Researcher: The target is a Nudix hydrolase domain-containing protein from Actinomycetes, possibly just one domain of it. The binder is a 65-residue minibinder. What is known about each, and where do they meet?

Target: MTQRQQVTVDVHVILEQTGHILLCLRAGTGYADGLYCLPSGHLDEGETIVDCAIREAREEVGITIDPKHLQPATVLHHLSPEGRPRVGFFFVTHTWTGEPTNAEPSKCAKVDWVPADLLPDNTVPYTMAGVAHYLAGKTVGLHGW

Starting binder: MSKERREDEALEVLLLFVARRLGLSRSEVDEEEGKEYMRENREYFFNLARNVFGITEEEFEEIVQ

Folding the sequences together gives this model.
Amino acid sequence: MTQRQQVTVDVHVILEQTGHILLCLRAGTGYADGLYCLPSGHLDEGETIVDCAIREAREEVGITIDPKHLQPATVLHHLSPEGRPRVGFFFVTHTWTGEPTNAEPSKCAKVDWVPADLLPDNTVPYTMAGVAHYLAGKTVGLHGW
Amino acid sequence: MSKERREDEALEVLLLFVARRLGLSRSEVDEEEGKEYMRENREYFFNLARNVFGITEEEFEEIVQ
Repeated sequence: MTQRQQVTVDVHVILEQTGHILLCLRAGTGYADGLYCLPSGHLDEGETIVDCAIREAREEVGITIDPKHLQPATVLHHLSPEGRPRVGFFFVTHTWTGEPTNAEPSKCAKVDWVPADLLPDNTVPYTMAGVAHYLAGKTVGLHGW
Repeated sequence: MSKERREDEALEVLLLFVARRLGLSRSEVDEEEGKEYMRENREYFFNLARNVFGITEEEFEEIVQ
């Protein structure tokens, strides 16, 4: 009997200016601490993926994104190392209100602007895959299968 | 996904990154010259191939050969 795949939806936000993107260095989260990731999180009950992108950007880096400036970057169908399937929506924007800061210091040690095509070696592989697919113009991808 | 398809996708992405690092469009990057650049910058391109596509070191050597 074939069962339906049940997936976690997560949302990632690429803030990009002049070929650089903003990454957060994870700390105190219990997962991938010491690795850089994008502003990101799980899709909450009752919100759209666009709402989630905007919420996560505000919560984690303290900026406001007008939905009209939020563009699709890529979608990854991801199998985590623990064997759990995920669908990750990656958005990109070049326009926002406010200056990005570390707005969630209990879960982030610092935020850094990095060249999008030269991410730190200590970047979460899933994050690296999302950015690489975006830069390559690949709108859908597989990761970890 | 077959090993060949995964390696083909990896090569495509790696060549796009070569183009970006050289300030060129993809169409301006010759495949053999692009592979030479990857070999000269092995650590960076292998790390990219491994983390994005799960490419092993042996597979990477085949890709950039």

Modeller: Nudix hydrolases typically cleave nucleoside diphosphates linked to another group. The site here is a largely greasy helix face (Met128, Ala129, Ala132, Leu135, Ala136) beside a loop running from Ala116 to Asp121. Charge rings it: Asp117, Asp121 and Glu16 are acidic, Lys138 basic. The binder meets it with helices 1 and 3. Structures and outcomes alike are computed, judged at the modelled interface, and none is measured.

Researcher: The first step pairs N47S with N51S, both on helix 3. What do the asparagines do?

Modeller: Asn47 only grazes the target's Asp121 and Met128. Asn51 rests against Pro125 and Met128, and its backbone hydrogen-bonds to His143. With both substitutions the modelled interface deteriorates sharply, so the start remains the incumbent. The model finds no trustworthy placement, leaving no new contacts to read. Serine is smaller and may fill less space, but the pair can't be separated.

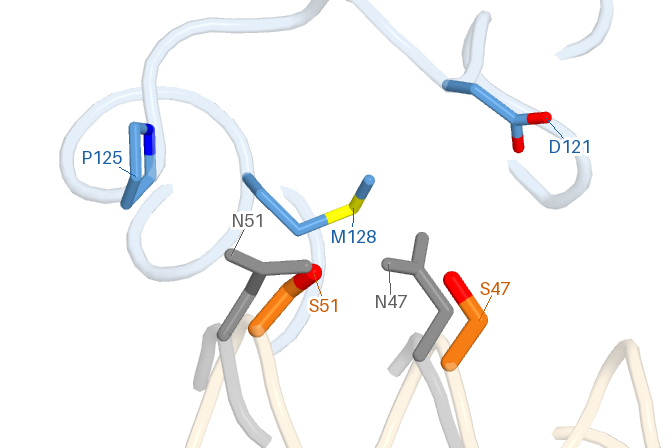
Close-up of N47S and N51S near the target's Asp121, Pro125 and Met128 (blue), with old side chains in gray and new ones in orange. Only one of the repeated predictions is pictured each time, with dashes for its possible hydrogen bonds; only those that persist from model to model count as bonds in the text.

Researcher: Next, R5E and Y44F. One is on helix 1, the other on helix 3.

Modeller: Arg5 has no steady contact. Tyr44 lies on the target's Asp117 and Leu118, and its side chain hydrogen-bonds to the backbone of Asp117. Predicted binding is stronger, and both substitutions carry forward. Phe44 keeps Leu118 but gives up the hydrogen bond. Elsewhere, the salt bridge to Lys138 passes from the binder's Glu12 to Glu9. Losing a polar hydroxyl beside greasy Leu118 may help, though R5E could contribute too.

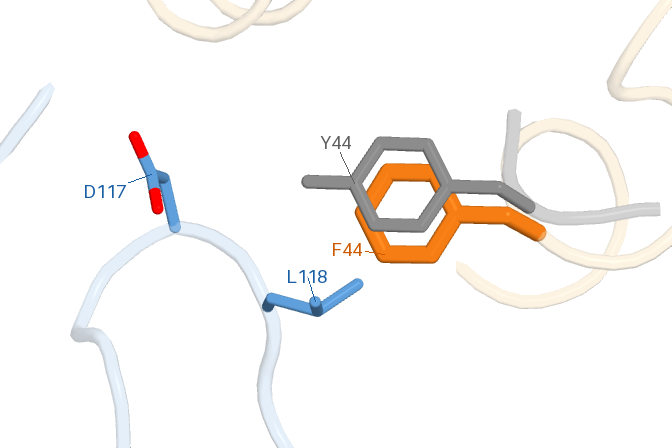
Close-up of Y44F with the target's Asp117 and Leu118.

Researcher: From that incumbent, the step is L16I, F44L, N47T and V52A. What is at stake?

Modeller: Leu16 on helix 1 covers the target's Ala136. On helix 3, Phe44 covers Leu118, Asn47 has its slight touch on Asp121 and Met128, and Val52 nestles against Met128, Ala129 and Ala132. The modelled interface is essentially unchanged, and the incumbent stays. Ile16 and Leu44 hold their old contacts and Thr47 now sits against Met128, while Ala52 keeps only Ala129. Small gains and losses probably cancel.

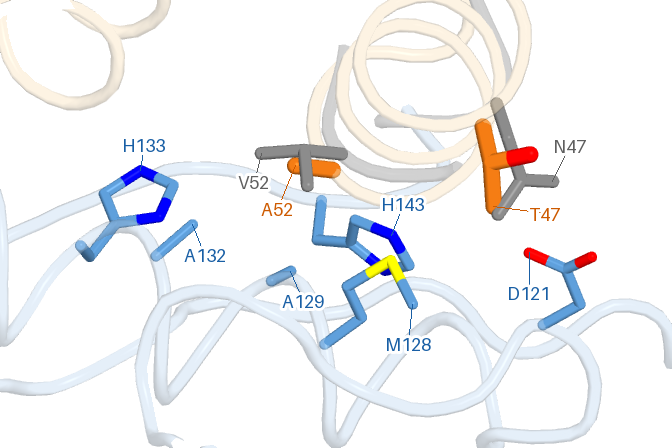
Close-up of N47T and V52A with the target's Asp121, Met128, Ala129, Ala132, His133 and His143.

Researcher: Now R20K, L22R, F44Y and V52Y together?

Modeller: Arg20, on helix 1, forms a salt bridge with the target's Asp117 and lies along Leu135. Leu22 touches nothing steadily, while Phe44 and Val52 have the contacts just described. Predicted binding is far weaker, and nothing carries forward. No reliable pose emerges. Tyrosine is much bulkier than the valine at 52, so crowding there is one plausible cause among four substitutions.

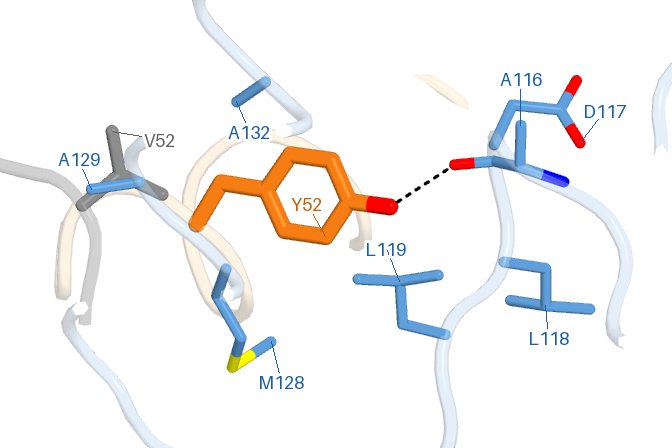
Close-up of V52Y with the target's Ala116, Asp117, Leu118, Leu119, Met128, Ala129 and Ala132.

Researcher: And M1A with R20F?

Modeller: Met1, in the loop at the chain's start, has no steady contact, whereas Arg20 has its salt bridge to Asp117 and its packing on Leu135. The modelled interface deteriorates severely, and the incumbent holds. The binder's placement is again uncertain. Phenylalanine has no charge to pair with Asp117, which makes R20F the likelier culprit, though M1A isn't formally cleared.

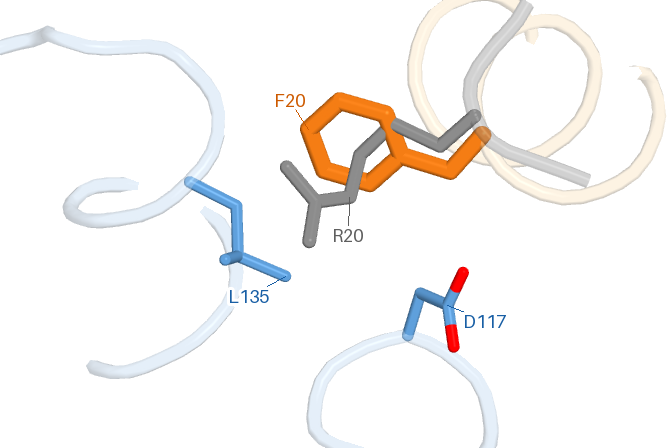
Close-up of R20F with the target's Asp117 and Leu135.

Researcher: What about R6K, E9K, R20H and N51R?

Modeller: Arg6 makes no steady contact. Glu9, on helix 1, pairs with the target's Lys138; Arg20 pairs with Asp117; Asn51 sits on Pro125 and Met128. This step leaves predicted binding much weaker, so the incumbent is kept. There is no dependable pose to inspect. E9K sets a positive charge near Lys138, and repulsion there may contribute, but three other substitutions came with it.

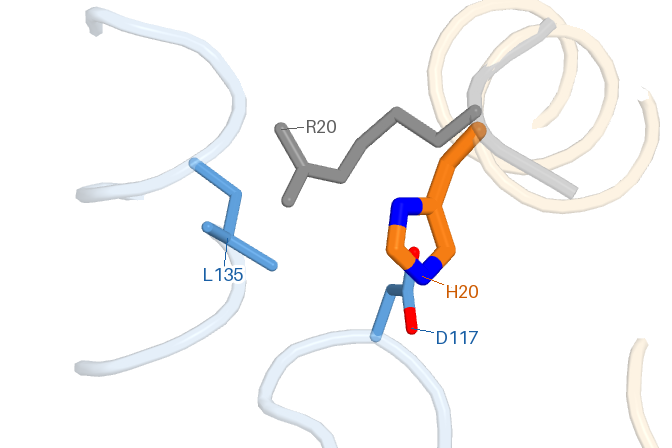
Close-up of R20H, laid onto the earlier design's pose, with the target's Asp117 and Leu135.

Researcher: A smaller step follows: R20K and F44W.

Modeller: The old residues are Arg20, on Asp117 and Leu135, and Phe44, on Leu118. The modelled interface deteriorates, though less drastically than in the step before, and the incumbent stays. Lys20 keeps Leu135 but loses Asp117. Trp44 reaches both Asp117 and Leu118, and its side chain hydrogen-bonds to the backbone of Leu119. Perhaps the lost pairing with Asp117 outweighs what tryptophan adds.

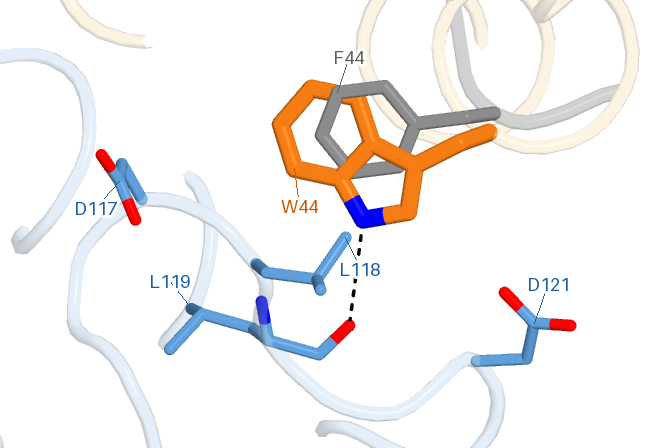
Close-up of F44W with the target's Asp117, Leu118, Leu119 and Asp121.

Researcher: Then L16F and L48E?

Modeller: Leu16 covers the target's Ala136, and Leu48, on helix 3, covers Met128. Together the substitutions make predicted binding far weaker, and neither is kept. The model can't place the binder with any certainty. Glutamate puts a charge where leucine met greasy Met128, a likely penalty, though the larger Phe16 may share the blame.

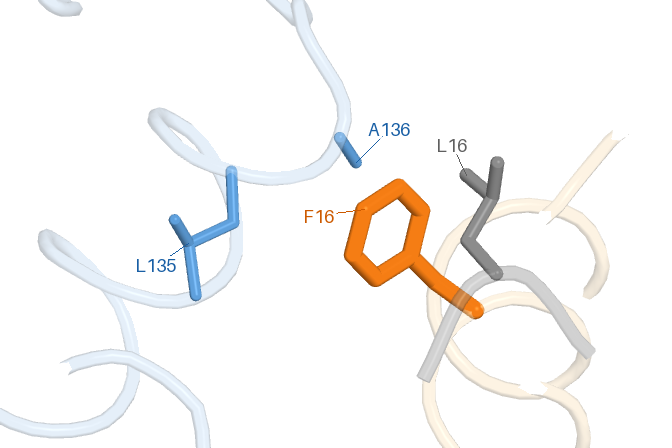
Close-up of L16F with the target's Leu135 and Ala136.

Researcher: Position 16 again, with L16V, plus N51S.

Modeller: Leu16 lies on Ala136; Asn51 lies on Pro125 and Met128, with its backbone bonded to His143. The modelled interface improves, and the incumbent now carries Val16 and Ser51. Both keep the contacts of the residues they replace. Arg21 gains packing on Asp117, while Arg20 loses its salt bridge there but still packs. These contacts don't clearly explain the gain. They do show that Ser51 is workable in this setting, despite the first step.

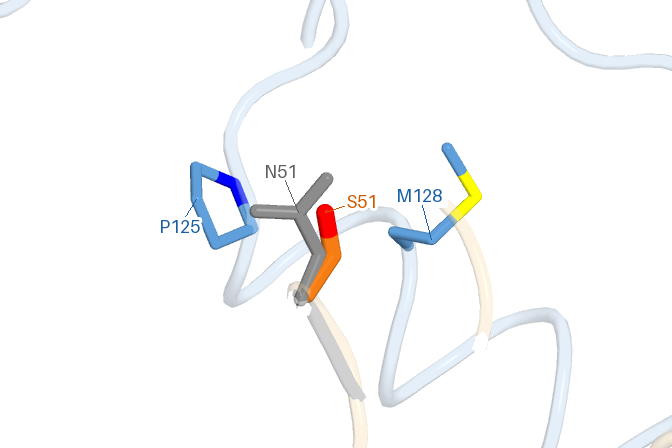
Close-up of N51S with the target's Pro125 and Met128.

Researcher: Next come E9V, F17L, E43D and F44M.

Modeller: Glu9 pairs with Lys138. Phe17, on helix 1, fills a spot among the target's Asp117, Ala132 and Leu135. Glu43, on helix 3, sits uncomfortably near Asp121, which has the same charge, and Phe44 covers Leu118. Predicted binding drops heavily, and the incumbent is unchanged. Val9 and Asp43 touch nothing steadily, Leu17 keeps only Leu135, and Met44 stays on Leu118. Uncharged Val9 can't pair with Lys138, probably part of the cost.

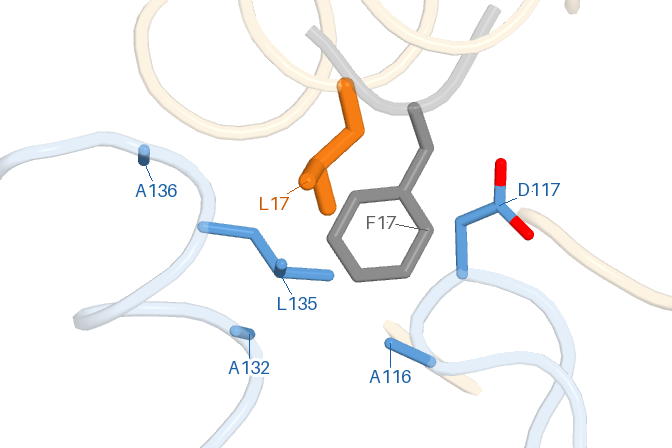
Close-up of F17L with the target's Ala116, Asp117, Ala132, Leu135 and Ala136.

Researcher: R20H, F44A, N47H and L48Q?

Modeller: Arg20 packs on Asp117 and Leu135, Phe44 on Leu118 and Leu48 on Met128; Asn47 has only its glancing touch. The modelled interface deteriorates badly, and all four are dropped. No believable pose remains. Alanine at 44 offers far less greasy surface to Leu118, one likely loss among several.

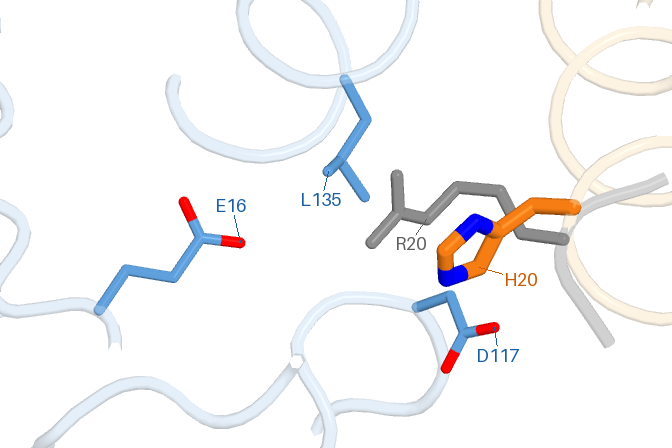
Close-up of R20H with the target's Glu16, Asp117 and Leu135.

Researcher: Now F44L with V52K.

Modeller: Phe44 covers Leu118, and Val52 sits among Met128, Ala129 and Ala132. Much weaker binding is predicted, and the incumbent remains. The pose is unreliable. Lysine brings a charge into a greasy patch, so V52K is the natural suspect, especially as Leu44 was tolerated in an earlier combination. Still, the two aren't separated.

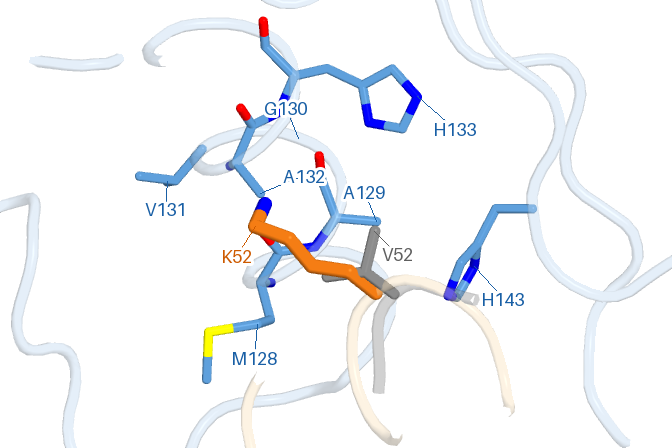
Close-up of V52K, laid onto the earlier design's pose, with the target's Met128, Ala129, Gly130, Val131, Ala132, His133 and His143.

Researcher: And V13A with E43D?

Modeller: Val13, on helix 1, packs on the target's Lys138, and Glu43 is the residue facing like-charged Asp121. The modelled interface deteriorates greatly, so neither is adopted. Nothing can be read from the uncertain pose. Alanine has less surface to lay against Lys138, which may matter, but so drastic a fall isn't explained by the contacts.

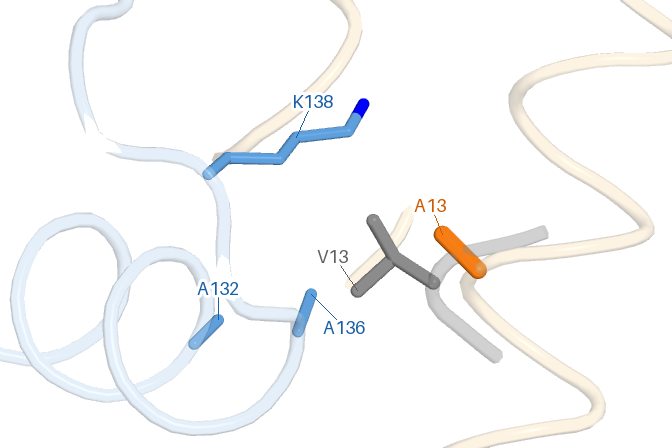
Close-up of V13A with the target's Ala132, Ala136 and Lys138.

Researcher: V16M and V52A?

Modeller: Val16 rests on Ala136, and Val52 on Met128, Ala129 and Ala132. Predicted binding is far weaker, and both valines stay in the incumbent. The placement is lost. Methionine is longer than valine and may fit poorly against Ala136, while Ala52 gives up surface; either or both could be responsible.

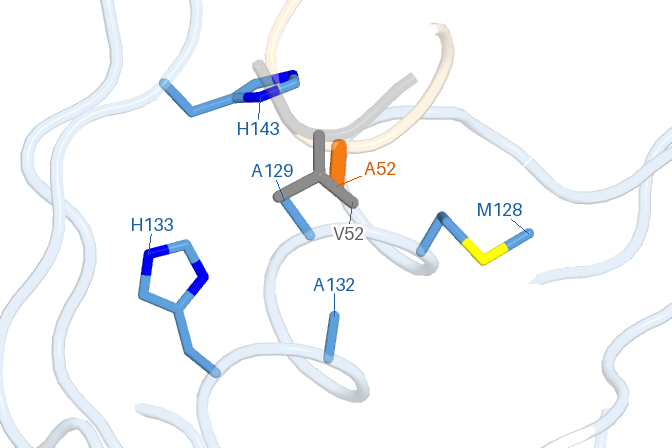
Close-up of V52A with the target's Met128, Ala129, Ala132, His133 and His143.

Researcher: This step has L14S on helix 1, S25K and S27E in a loop, and E43D on helix 3.

Modeller: Leu14, Ser25 and Ser27 have no steady contact with the target. Glu43 is still close to like-charged Asp121. The modelled interface improves, and all four substitutions join the incumbent. None of the new residues makes a steady contact, so Asp43 no longer crowds Asp121. Arg20 gains a salt bridge with Glu16, and the side chain of Arg21 hydrogen-bonds to the backbone of Asp117, while Val52 loses Ala132. Eased repulsion at 43 may help, but the credit is shared.

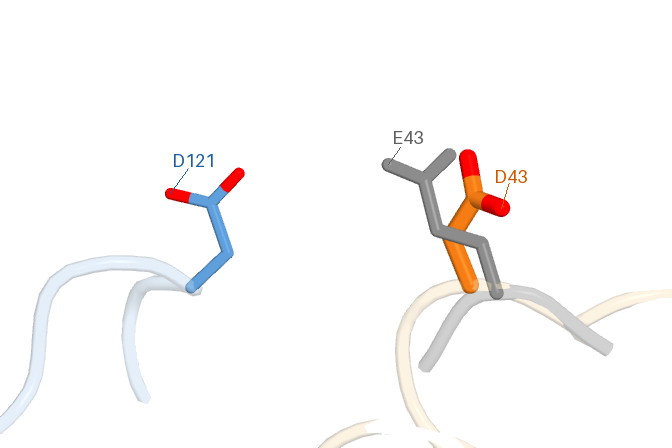
Close-up of E43D with the target's Asp121.

Researcher: F17H and R21W, both on helix 1?

Modeller: Phe17 packs on Asp117, Ala132 and Leu135. Arg21 packs on Asp117 and Leu118 and holds its hydrogen bond to the Asp117 backbone. Predicted binding is drastically weaker, and the incumbent stands. No secure pose is found. Histidine is more polar than phenylalanine, a likely poor match for Ala132 and Leu135, while tryptophan can't supply arginine's charge; the two effects are entangled.

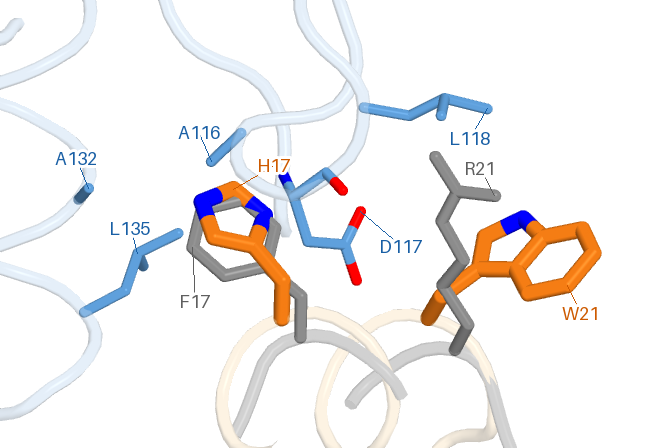
Close-up of F17H and R21W with the target's Ala116, Asp117, Leu118, Ala132 and Leu135.

Researcher: F44R and S51R, on helix 3?

Modeller: Phe44 covers Leu118; Ser51 touches Pro125 and Met128, its backbone bonded to His143. The modelled interface deteriorates sharply, and neither arginine is kept. Arg44 still lies on Leu118. The side chain of Arg51 hydrogen-bonds to the backbones of Asp121 and Thr123, but Pro125 and the His143 bond are lost. Arg20 also loses Glu16 and Asp117, and Arg21 its hydrogen bond. The new bonds probably don't repay those losses.

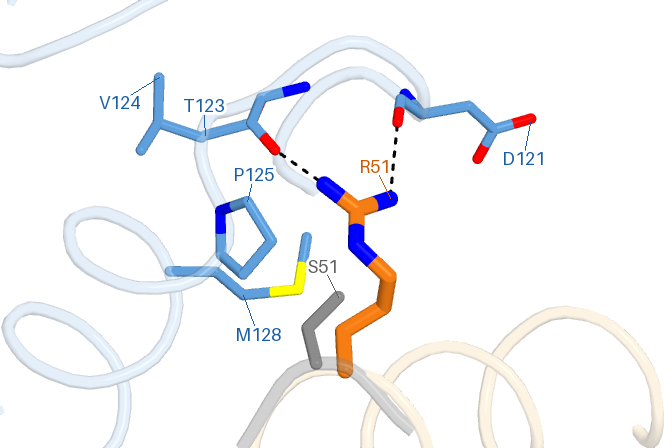
Close-up of S51R with the target's Asp121, Thr123, Val124, Pro125 and Met128.

Researcher: Which design stands at the end?

Modeller: The one carrying R5E, L14S, L16V, S25K, S27E, E43D, Y44F and N51S. Its predicted binding is far stronger than the start's.

Final binder: MSKEEREDEALEVSLVFVARRLGLKREEVDEEEGKEYMRENRDFFFNLARSVFGITEEEFEEIVQ

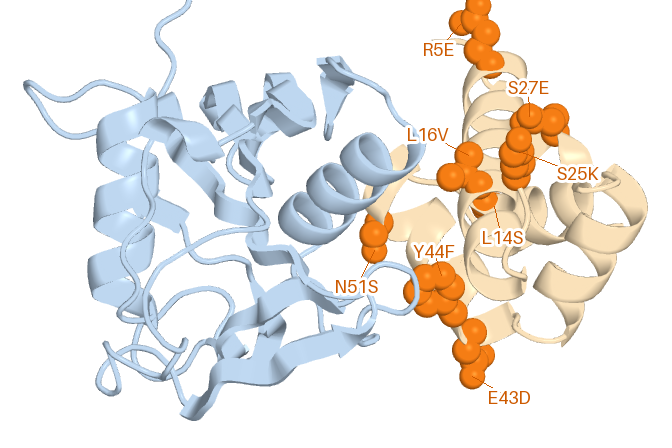
The whole final complex, with the target in pale blue, the binder in pale orange and the side chains that differ from the start as orange spheres.

Researcher: So what does this target want from a binder?

Modeller: The predictions favor two helices with a greasy centre and charges matched at the rim. On helix 1, they favor Phe17 against Ala132 and Leu135, and a compact valine at 16 by Ala136; isoleucine there was neutral in company, while phenylalanine and methionine appeared only in losing steps. Glu9 suits Lys138, and Val13 packs beside it. Arg20 and Arg21 suit the acidic side around Asp117 and Glu16; every replacement tried at either position came in a weaker design.

On helix 3, they favor Phe44 on Leu118, with leucine tolerated once, and Leu48 on Met128. Val52 suits the greasy helix face; alanine gave mixed results, and tyrosine and lysine came only with losses. A small serine works at 51 in the final setting, whereas arginine there appeared only in losing steps. Asp43 seems preferable to Glu43 near Asp121, though it also featured in two weaker designs.

What to avoid is charge against the greasy face, like charge near Lys138 or Asp121, and giving up the arginines. Most substitutions were tried in groups, so these are leanings, not isolated effects.